Minibinder variants against Mycobacterium bovis Mb2227c

The target was protein Mb2227c from Mycobacterium bovis: MTVQNEPSAKTHGVILTEAAAAKAKSLLDQEGRDDLALRIAVQPGGCAGLRYNLFFDDRTLDGDQTAEFGGVRLIVDRMSAPYVEGASIDFVDTIEKQGFTIDNPNATGSCACGDSFN

The starting minibinder was: MSVDEIIDEIFRQMREKGLNYEAYRAYLMREFEESDDYKAKTMILFMMMLMEMAKENGVDPDDERAFRRFIRRQPERNKKFFARVLRAIENN

Predicted structure:
């Protein structure tokens, strides 16, 4: 049990942009699954030593941190939280690229590729 | 705790277990996947992150001296990130 003061705001240090929230909400509506949240987790690997996974998850795990963006719950598990603090999840829809992106301001975690979802 | 201490632990464990880099990495991956202790998982992820960084940059992964030198040369932004993660692990 930590003794730190609880946050006064809705953040676990990860932001879901308006575009990303809208896209995630659209996907959840297509599935009819109001029970799902968007989860970000880190694993070993990737271009800077960390691989980011975004996926819909119906689980609540001990120590999960949750915030809501545009009707979408964003969950960060306890293990991943220190690695992704300050990260931003966006959705881009350009001629050259379409998909969710993760911008982690920490030098080792900024990688816009490799995310898989569904 | 410090990043140097983590590097010490990586190579100490490799020596104690009789494992080279590739075998120890595989061992850690299994421990990461099988553990339900969040603190252990977070520490294993940190160790494997350092190991992957060195390997991807062509550092001989069985060379403790080269590994340590590579990590010590990381930009300040990376060093601050390492320190923040280690502090978070200690506080949880």
């Amino acid at each position: 049990m930590t003794v730190q003061n609880e946050p006064s705001a809705k953040t676990h240090g990860v932001i879901l942009t308006e575009a990303a929230a809208a896209k995630a909400k659209s996907l959840l509506d297509q599935e009819g699954r109001d029970d799902l949240a968007l989860r970000i987790a880190v694993q070993p690997g990737g271009c800077a030593g960390l691989r980011y996974n975004l996926f819909f998850d119906d689980r609540t795990l001990d120590g999960d941190q949750t915030a809501e963006f545009g009707g979408v719950r964003l969950i960060v598990d306890r293990m991943s939280a220190p690695y992704v603090e300050g990260a931003s999840i966006d959705f881009v829809d350009t001629i050259e690229k379409q998909g969710f992106t993760i911008d982690n301001p920490n030098a080792t975690g900024s990688c816009a590729c490799g995310d898989s979802f569904n | 705790m410090s990043v140097d201490e983590i590097i010490d632990e990586i190579f100490r464990q490799m020596r104690e277990k009789g494992l080279n880099y590739e075998a120890y990495r595989a061992y850690l991956m299994r421990e990461f996947e099988e553990s339900d202790d969040y603190k252990a998982k977070t520490m294993i992820l940190f160790m494997m992150m350092l190991m992957e960084m060195a390997k991807e940059n062509g550092v001989d992964p069985d060379d403790e001296r080269a590994f340590r030198r590579f990590i010590r040369r990381q930009p300040e932004r990376n060093k601050k990130f390492f320190a923040r993660v280690l502090r978070a692990i200690e506080n949880n």

All structures and binding outcomes here came from computational prediction, and none was measured.

The first variant changed the binder's Y to D at position 38 and M to I at position 49, both in helix 3. Y38 had touched target R78, and M49 target G49, L50 and Y83. With these mutations introduced, we saw tighter predicted binding, and this became the best design so far. D38 formed a salt bridge with target R78 and touched M79, while I49 kept only target Y83. Charge pairing plausibly helped, though neither mutation was tested alone.

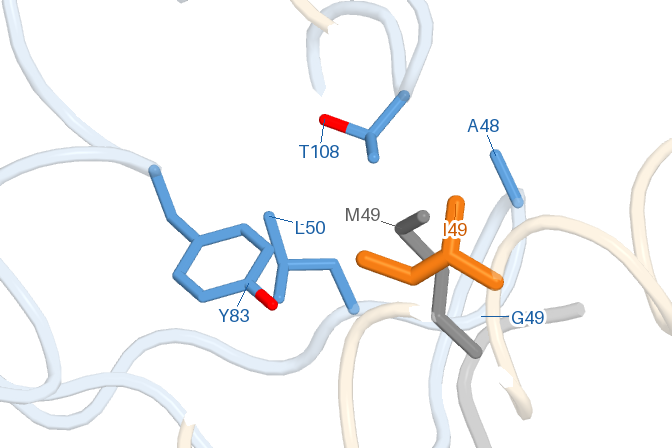
M to I at position 49 near target G49, L50 and Y83, with the old side chain gray, the new orange and target residues blue. Here and below, any dashes link polar atoms that lie close in one sampled model; only those that persist from model to model count as bonds in the text.

Built on that design, the second variant made E to P at position 52 and, in helix 5, R to P at position 77 and N to S at position 78. The old residues had touched target A48 and G49, P105, and A107, respectively. The target was predicted to find this a looser partner. None of the replacements held a steady contact, and the prolines may have disturbed their helices.

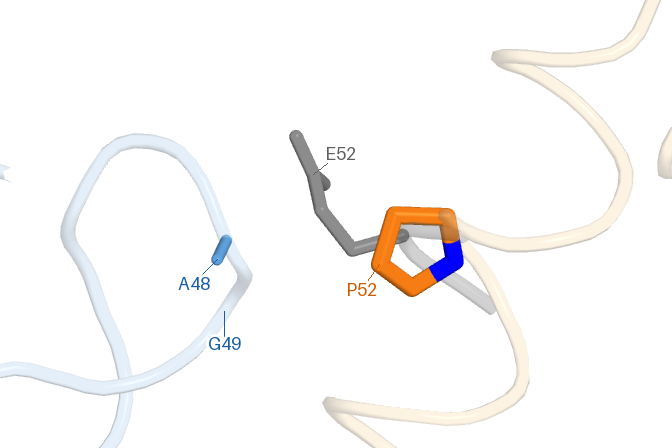
E to P at position 52, beside target A48 and G49.

The third variant made F to Y at position 81 and A to E at position 88. F81 had rested against target Y83, N106 and A107, and A88 against target P82. Compared with the best design so far, the pair produced far looser predicted binding. Y81 lost target A107, while E88 kept target P82. Burying a hydroxyl or a charge may have been costly.

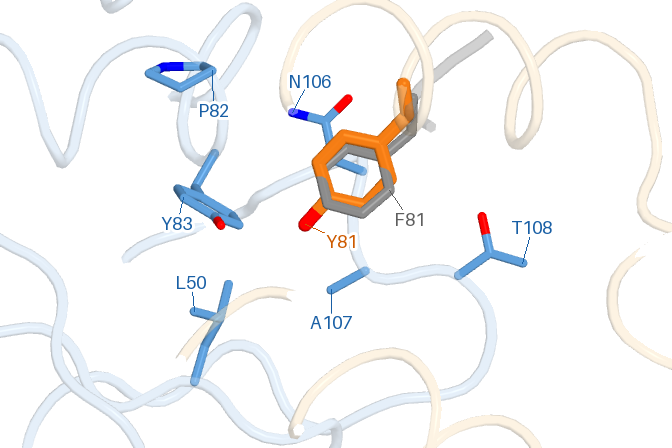
F to Y at position 81, near target Y83, N106 and A107.

Next came T to V at position 42 and I to N at position 49, both contacts of target Y83. On introducing them, we saw roughly steady predicted binding, and neither was kept. Binder V42 retained the backbone hydrogen bond to target Y83 and added M79, while N49 hydrogen-bonded to the target's A48 backbone and touched L50. Both positions appeared adaptable.

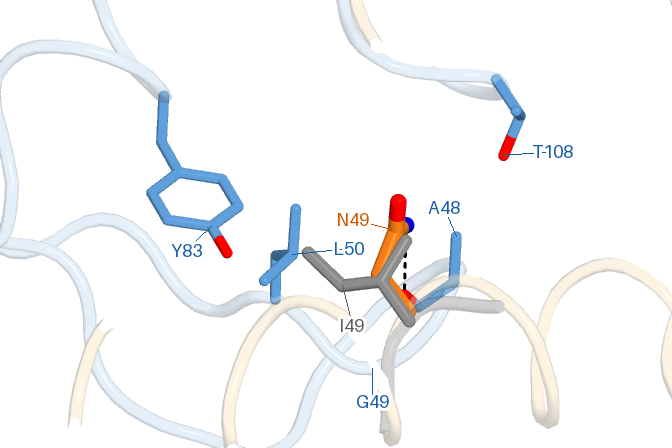
I to N at position 49, near target A48, L50 and Y83.

The fifth variant combined D to E at position 38, T to H at position 42 and F to M at position 81. The originals had engaged target R78, M79, Y83, N106 and A107. So engineered, the binder was a looser predicted partner. E38 only grazed target R78, H42 traded target Y83 for M79, and M81 lost target A107. The missing salt bridge may have contributed.

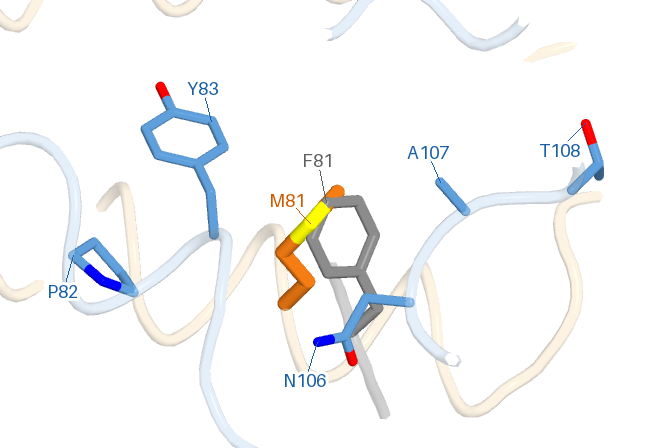
F to M at position 81, near target Y83 and N106.

The sixth variant made T to Q at position 42, L to M at position 45 and E to K at position 56. T42 had touched target Y83, L45 had nestled among target V42, P44, L50 and Y83, and E56 had brushed target A48. Together the mutations produced looser predicted binding than the best design so far. Q42 and M45 both gained target M79 and K56 stayed peripheral, so the new contacts did not explain the decline.

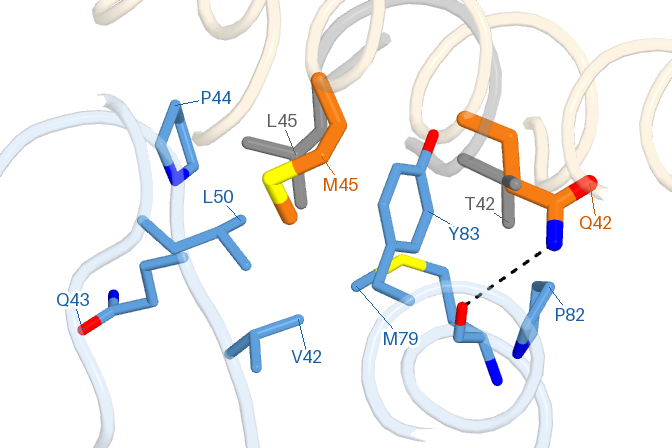
L to M at position 45 and T to Q at position 42, near target P44, M79 and Y83.

The seventh variant made F to I at position 32, in helix 2, and A to L at position 88. F32 had covered target Q43, P44 and M79, and A88 had met target P82. With both introduced, we saw looser predicted binding. I32 kept only target M79, L88 added target E85, and the binder shifted, losing D38's salt bridge. The aromatic ring may have helped seat the binder.

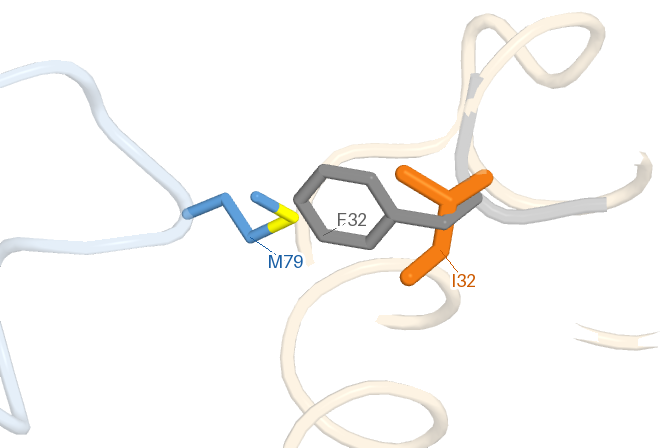
F to I at position 32 beside target M79, with the old binder laid onto the new pose.

The eighth variant made D to E at position 38, L to M at position 45 and I to M at position 49. These residues had faced target R78 and the nonpolar surface around P44 and Y83. The target was predicted to find the result a looser partner. E38 kept the salt bridge, M45 added target Q43 and M79, and M49 kept target Y83. Binder N92 left target R78, but no clear cause emerged.

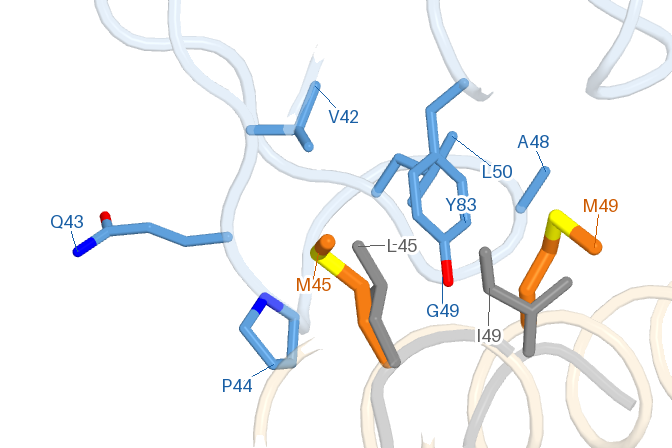
L to M at position 45 and I to M at position 49, near target P44, L50 and Y83.

The ninth variant paired F to Y at position 32 with R to K at position 84. F32 had touched target Q43, P44 and M79, while R84 had bridged to target E85 and hydrogen-bonded to N106 and the P82 backbone. Against the best design so far, this produced far looser predicted binding. Y32 kept only target M79, and K84 only target E85. Lysine probably could not reproduce arginine's branched hydrogen bonding, and the hydroxyl may have displaced the ring.

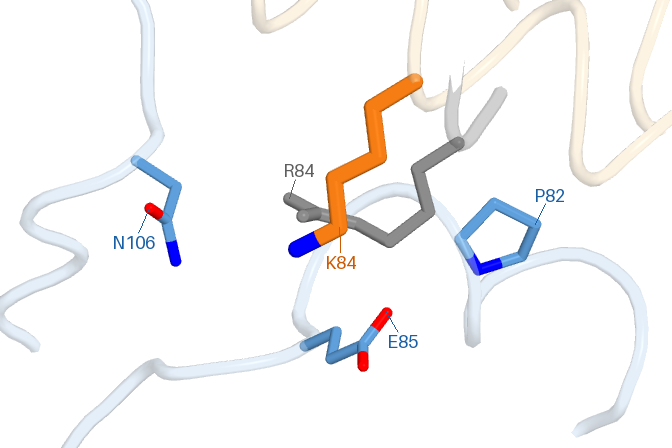
R to K at position 84, near target P82, E85 and N106.

The tenth variant made K to T at position 41 and E to D at position 52. K41 had skimmed target M79, and E52 had lain against target A48 and G49. When these were introduced, predicted binding loosened. T41 remained marginal, D52 hardly reached target G49, and D38 lost target M79. These small changes left the cause uncertain.

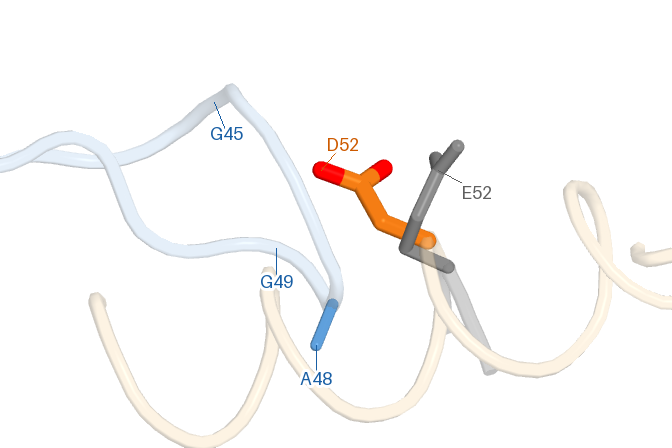
E to D at position 52, near target G45, A48 and G49.

The eleventh variant made N to K at position 78 and N to Q at position 92, the binder's end. The asparagines had touched target A107 and R78, respectively. The target was predicted to find this a tighter partner, and both mutations were carried forward. K78 lightly brushed target N106, A107 and T108, and Q92 stayed against target R78. Longer reach may have helped, though the contacts showed no obvious gain.

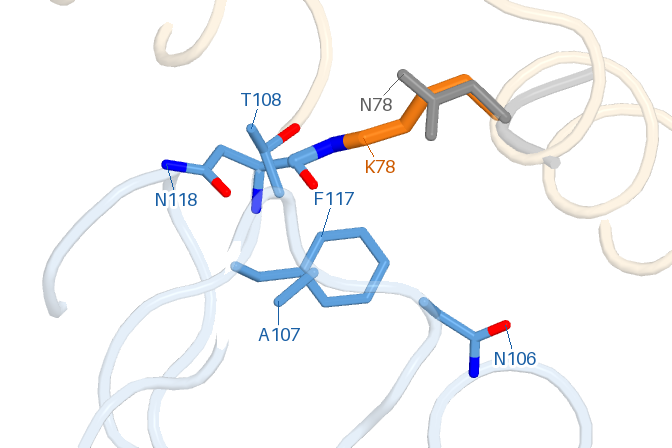
N to K at position 78, near target N106, T108 and N118.

The twelfth variant made F to V at position 32 and R to P at position 84. F32 had contacted target Q43, P44 and M79, and R84 target P82, E85 and N106. Relative to the best design so far, they produced far looser predicted binding. The binder could not be placed reliably, so new contacts were unknown. Valine lacked the ring's reach, and proline probably disrupted both the polar contacts and helix 5.

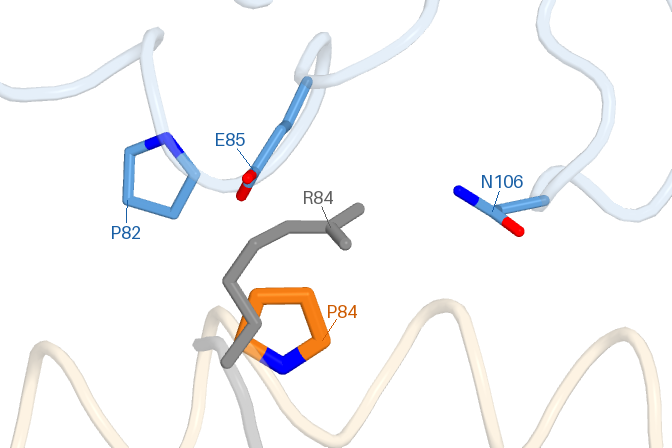
R to P at position 84, with target P82, E85 and N106.

The thirteenth variant made D to Y at position 38, K to S at position 78 and F to L at position 81. D38 had paired with target R78, K78 had grazed target N106 to T108, and F81 had touched target Y83 and N106. Introducing them gave far looser predicted binding. Y38 touched target R78 without a salt bridge, S78 made no lasting contact, and L81 kept the ring's partners. Lost charge pairing and reduced bulk were plausible causes.

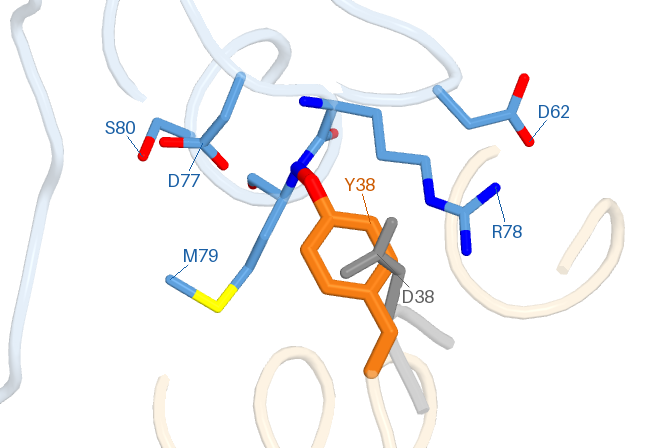
D to Y at position 38, near target R78 and M79.

The fourteenth variant combined D to Y at position 38, T to H at position 42 and L to P at position 45. The originals had held target R78, M79 and the V42, P44, L50 and Y83 patch. This engineered binder was a far looser predicted partner. Y38 lost target R78, H42 added target M79, and P45 kept only target Y83. Proline likely left the patch uncovered and strained helix 3.

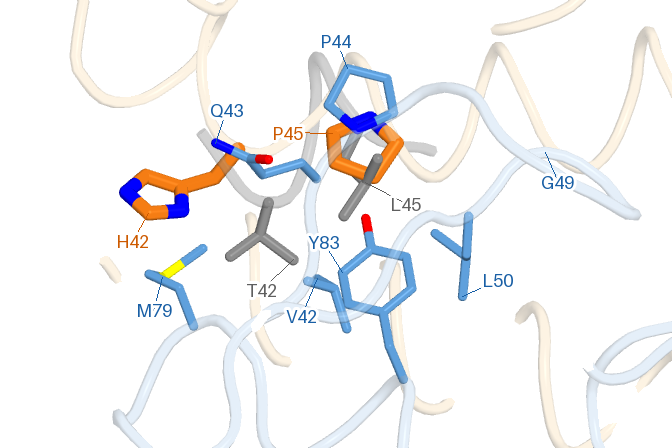
L to P at position 45 and T to H at position 42, near target P44, L50 and Y83.

The fifteenth variant made F to H at position 32 and E to H at position 56. F32 had covered target Q43, P44 and M79, and E56 had hydrogen-bonded to the target's A48 backbone. Compared with the best design so far, they produced far looser predicted binding. H56 bonded to the target's C47 backbone instead, and H32 only grazed target M79. A smaller, polar ring probably suited that surface poorly.

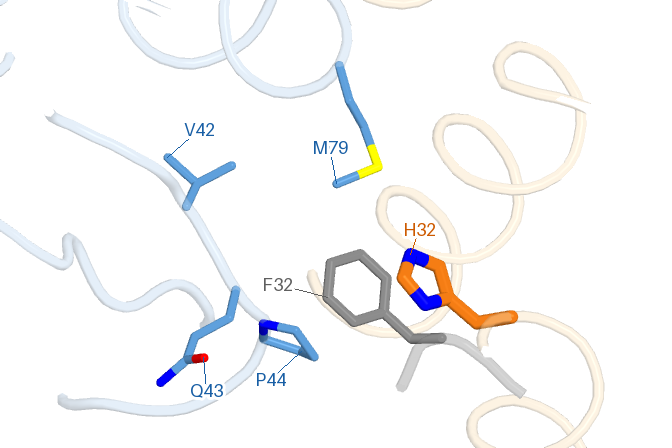
F to H at position 32, near target Q43, P44 and M79.

The sixteenth variant made T to H at position 42, L to M at position 45 and K to H at position 78. T42 and L45 had shared the target's Y83 patch, and K78 had skirted target N106 to T108. With these introduced, predicted binding held about steady, and none was kept. H42 hydrogen-bonded to target Y83 and touched M79 and P82, M45 traded target L50 for Q43, and H78 stayed marginal. Gains and losses may have cancelled.

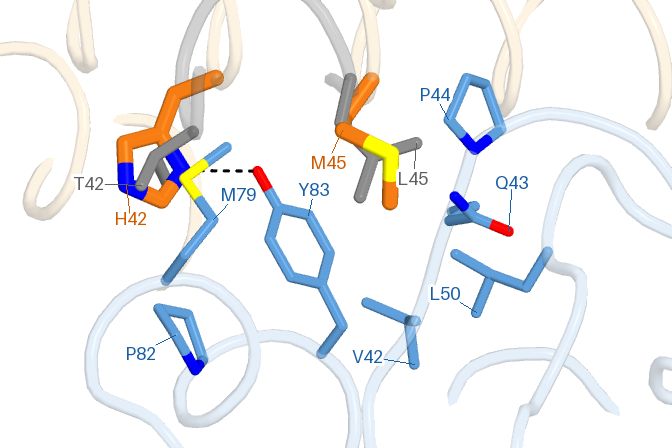
L to M at position 45 and T to H at position 42, near target M79, P82 and Y83.

The seventeenth variant made T to E at position 42, I to M at position 49 and E to G at position 52. T42 had touched target Y83, I49 target L50 and Y83, and E52 target G49. The target was predicted to find this a tighter partner, and all three were kept. E42 joined D38 in bridging to target R78, M49 reached target N118, and G52 made only glancing contacts. The added charge pair, and perhaps room left by glycine, may have helped.

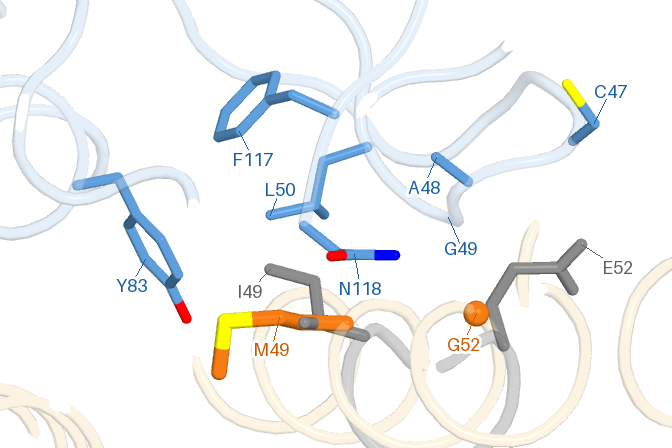
I to M at position 49 and E to G at position 52, near target G49, L50, Y83 and N118.

The eighteenth variant made L to M at position 45, E to K at position 56 and K to H at position 78. L45 had filled the nonpolar patch, E56 had touched target A48, and K78 had by now formed hydrogen bonds to target N106, T108 and N118. Against the best design so far, these produced looser predicted binding. M45 lost target Q43, while K56 and H78 made only faint contacts. Losing the lysine's hydrogen bonds may have mattered.

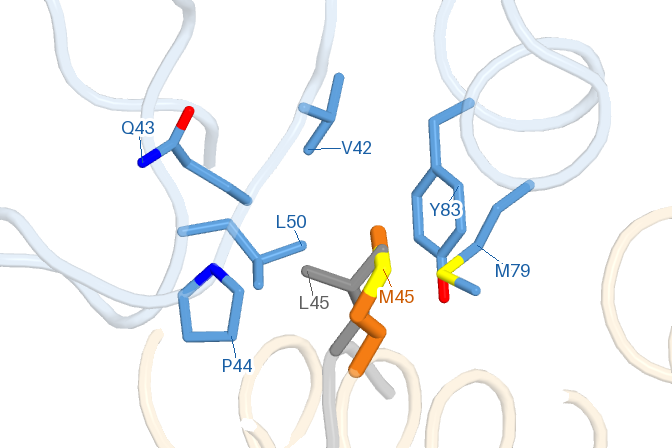
L to M at position 45, among target V42, P44, L50 and Y83.

The nineteenth variant made R to Y at position 25 and L to F at position 45. R25 had hydrogen-bonded to the target's G46 backbone, and L45 had touched target V42, Q43, P44, L50, M79 and Y83. On introducing both, we saw far looser predicted binding. Y25 bonded to the target's G45 backbone and F45 kept leucine's partners, but binder F46 lost its backbone bond to target Y83. The larger ring may have crowded the site.

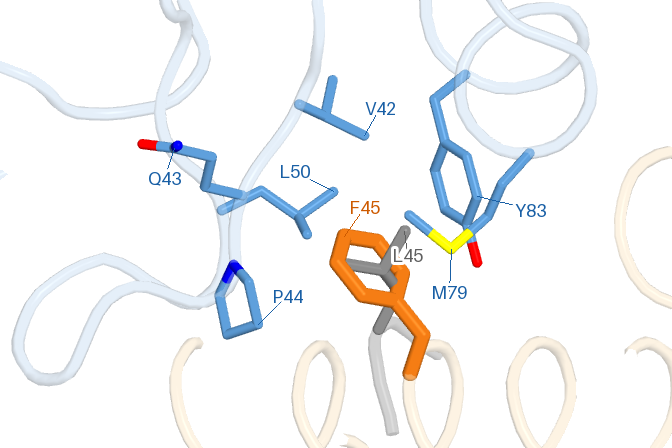
L to F at position 45, among target P44, L50, M79 and Y83.

The best design overall was the seventeenth variant, which had a confidently modelled interface and ranked far above the start in predicted binding: MSVDEIIDEIFRQMREKGLNYEAYRAYLMREFEESDDDKAKEMILFMMMLMGMAKENGVDPDDERAFRRFIRRQPERKKKFFARVLRAIENQ

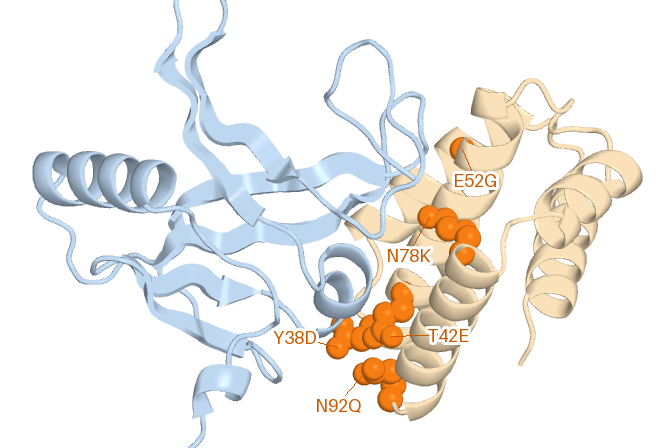
The final complex, with the target pale blue, the binder pale orange and side chains differing from the start as orange spheres.

The predictions favored a binder with closely fitted nonpolar residues: phenylalanine at position 32 against target P44 and M79, leucine at 45 among target V42, P44, L50 and Y83, and phenylalanine at 81 against target Y83 and N106. Around these, they favored aspartate at 38 and glutamate at 42 for target R78, arginine at 84 for target P82, E85 and N106, and lysine at 78 for target N106, T108 and N118. Binder positions 42 and 49 accepted several chemistries. Because mutations always came in groups, each preference remained an inference. The changes to avoid were prolines in the contacting helices, replacements for F32, F81 or R84, an aromatic ring at 45, and loss of the charge pairing with target R78.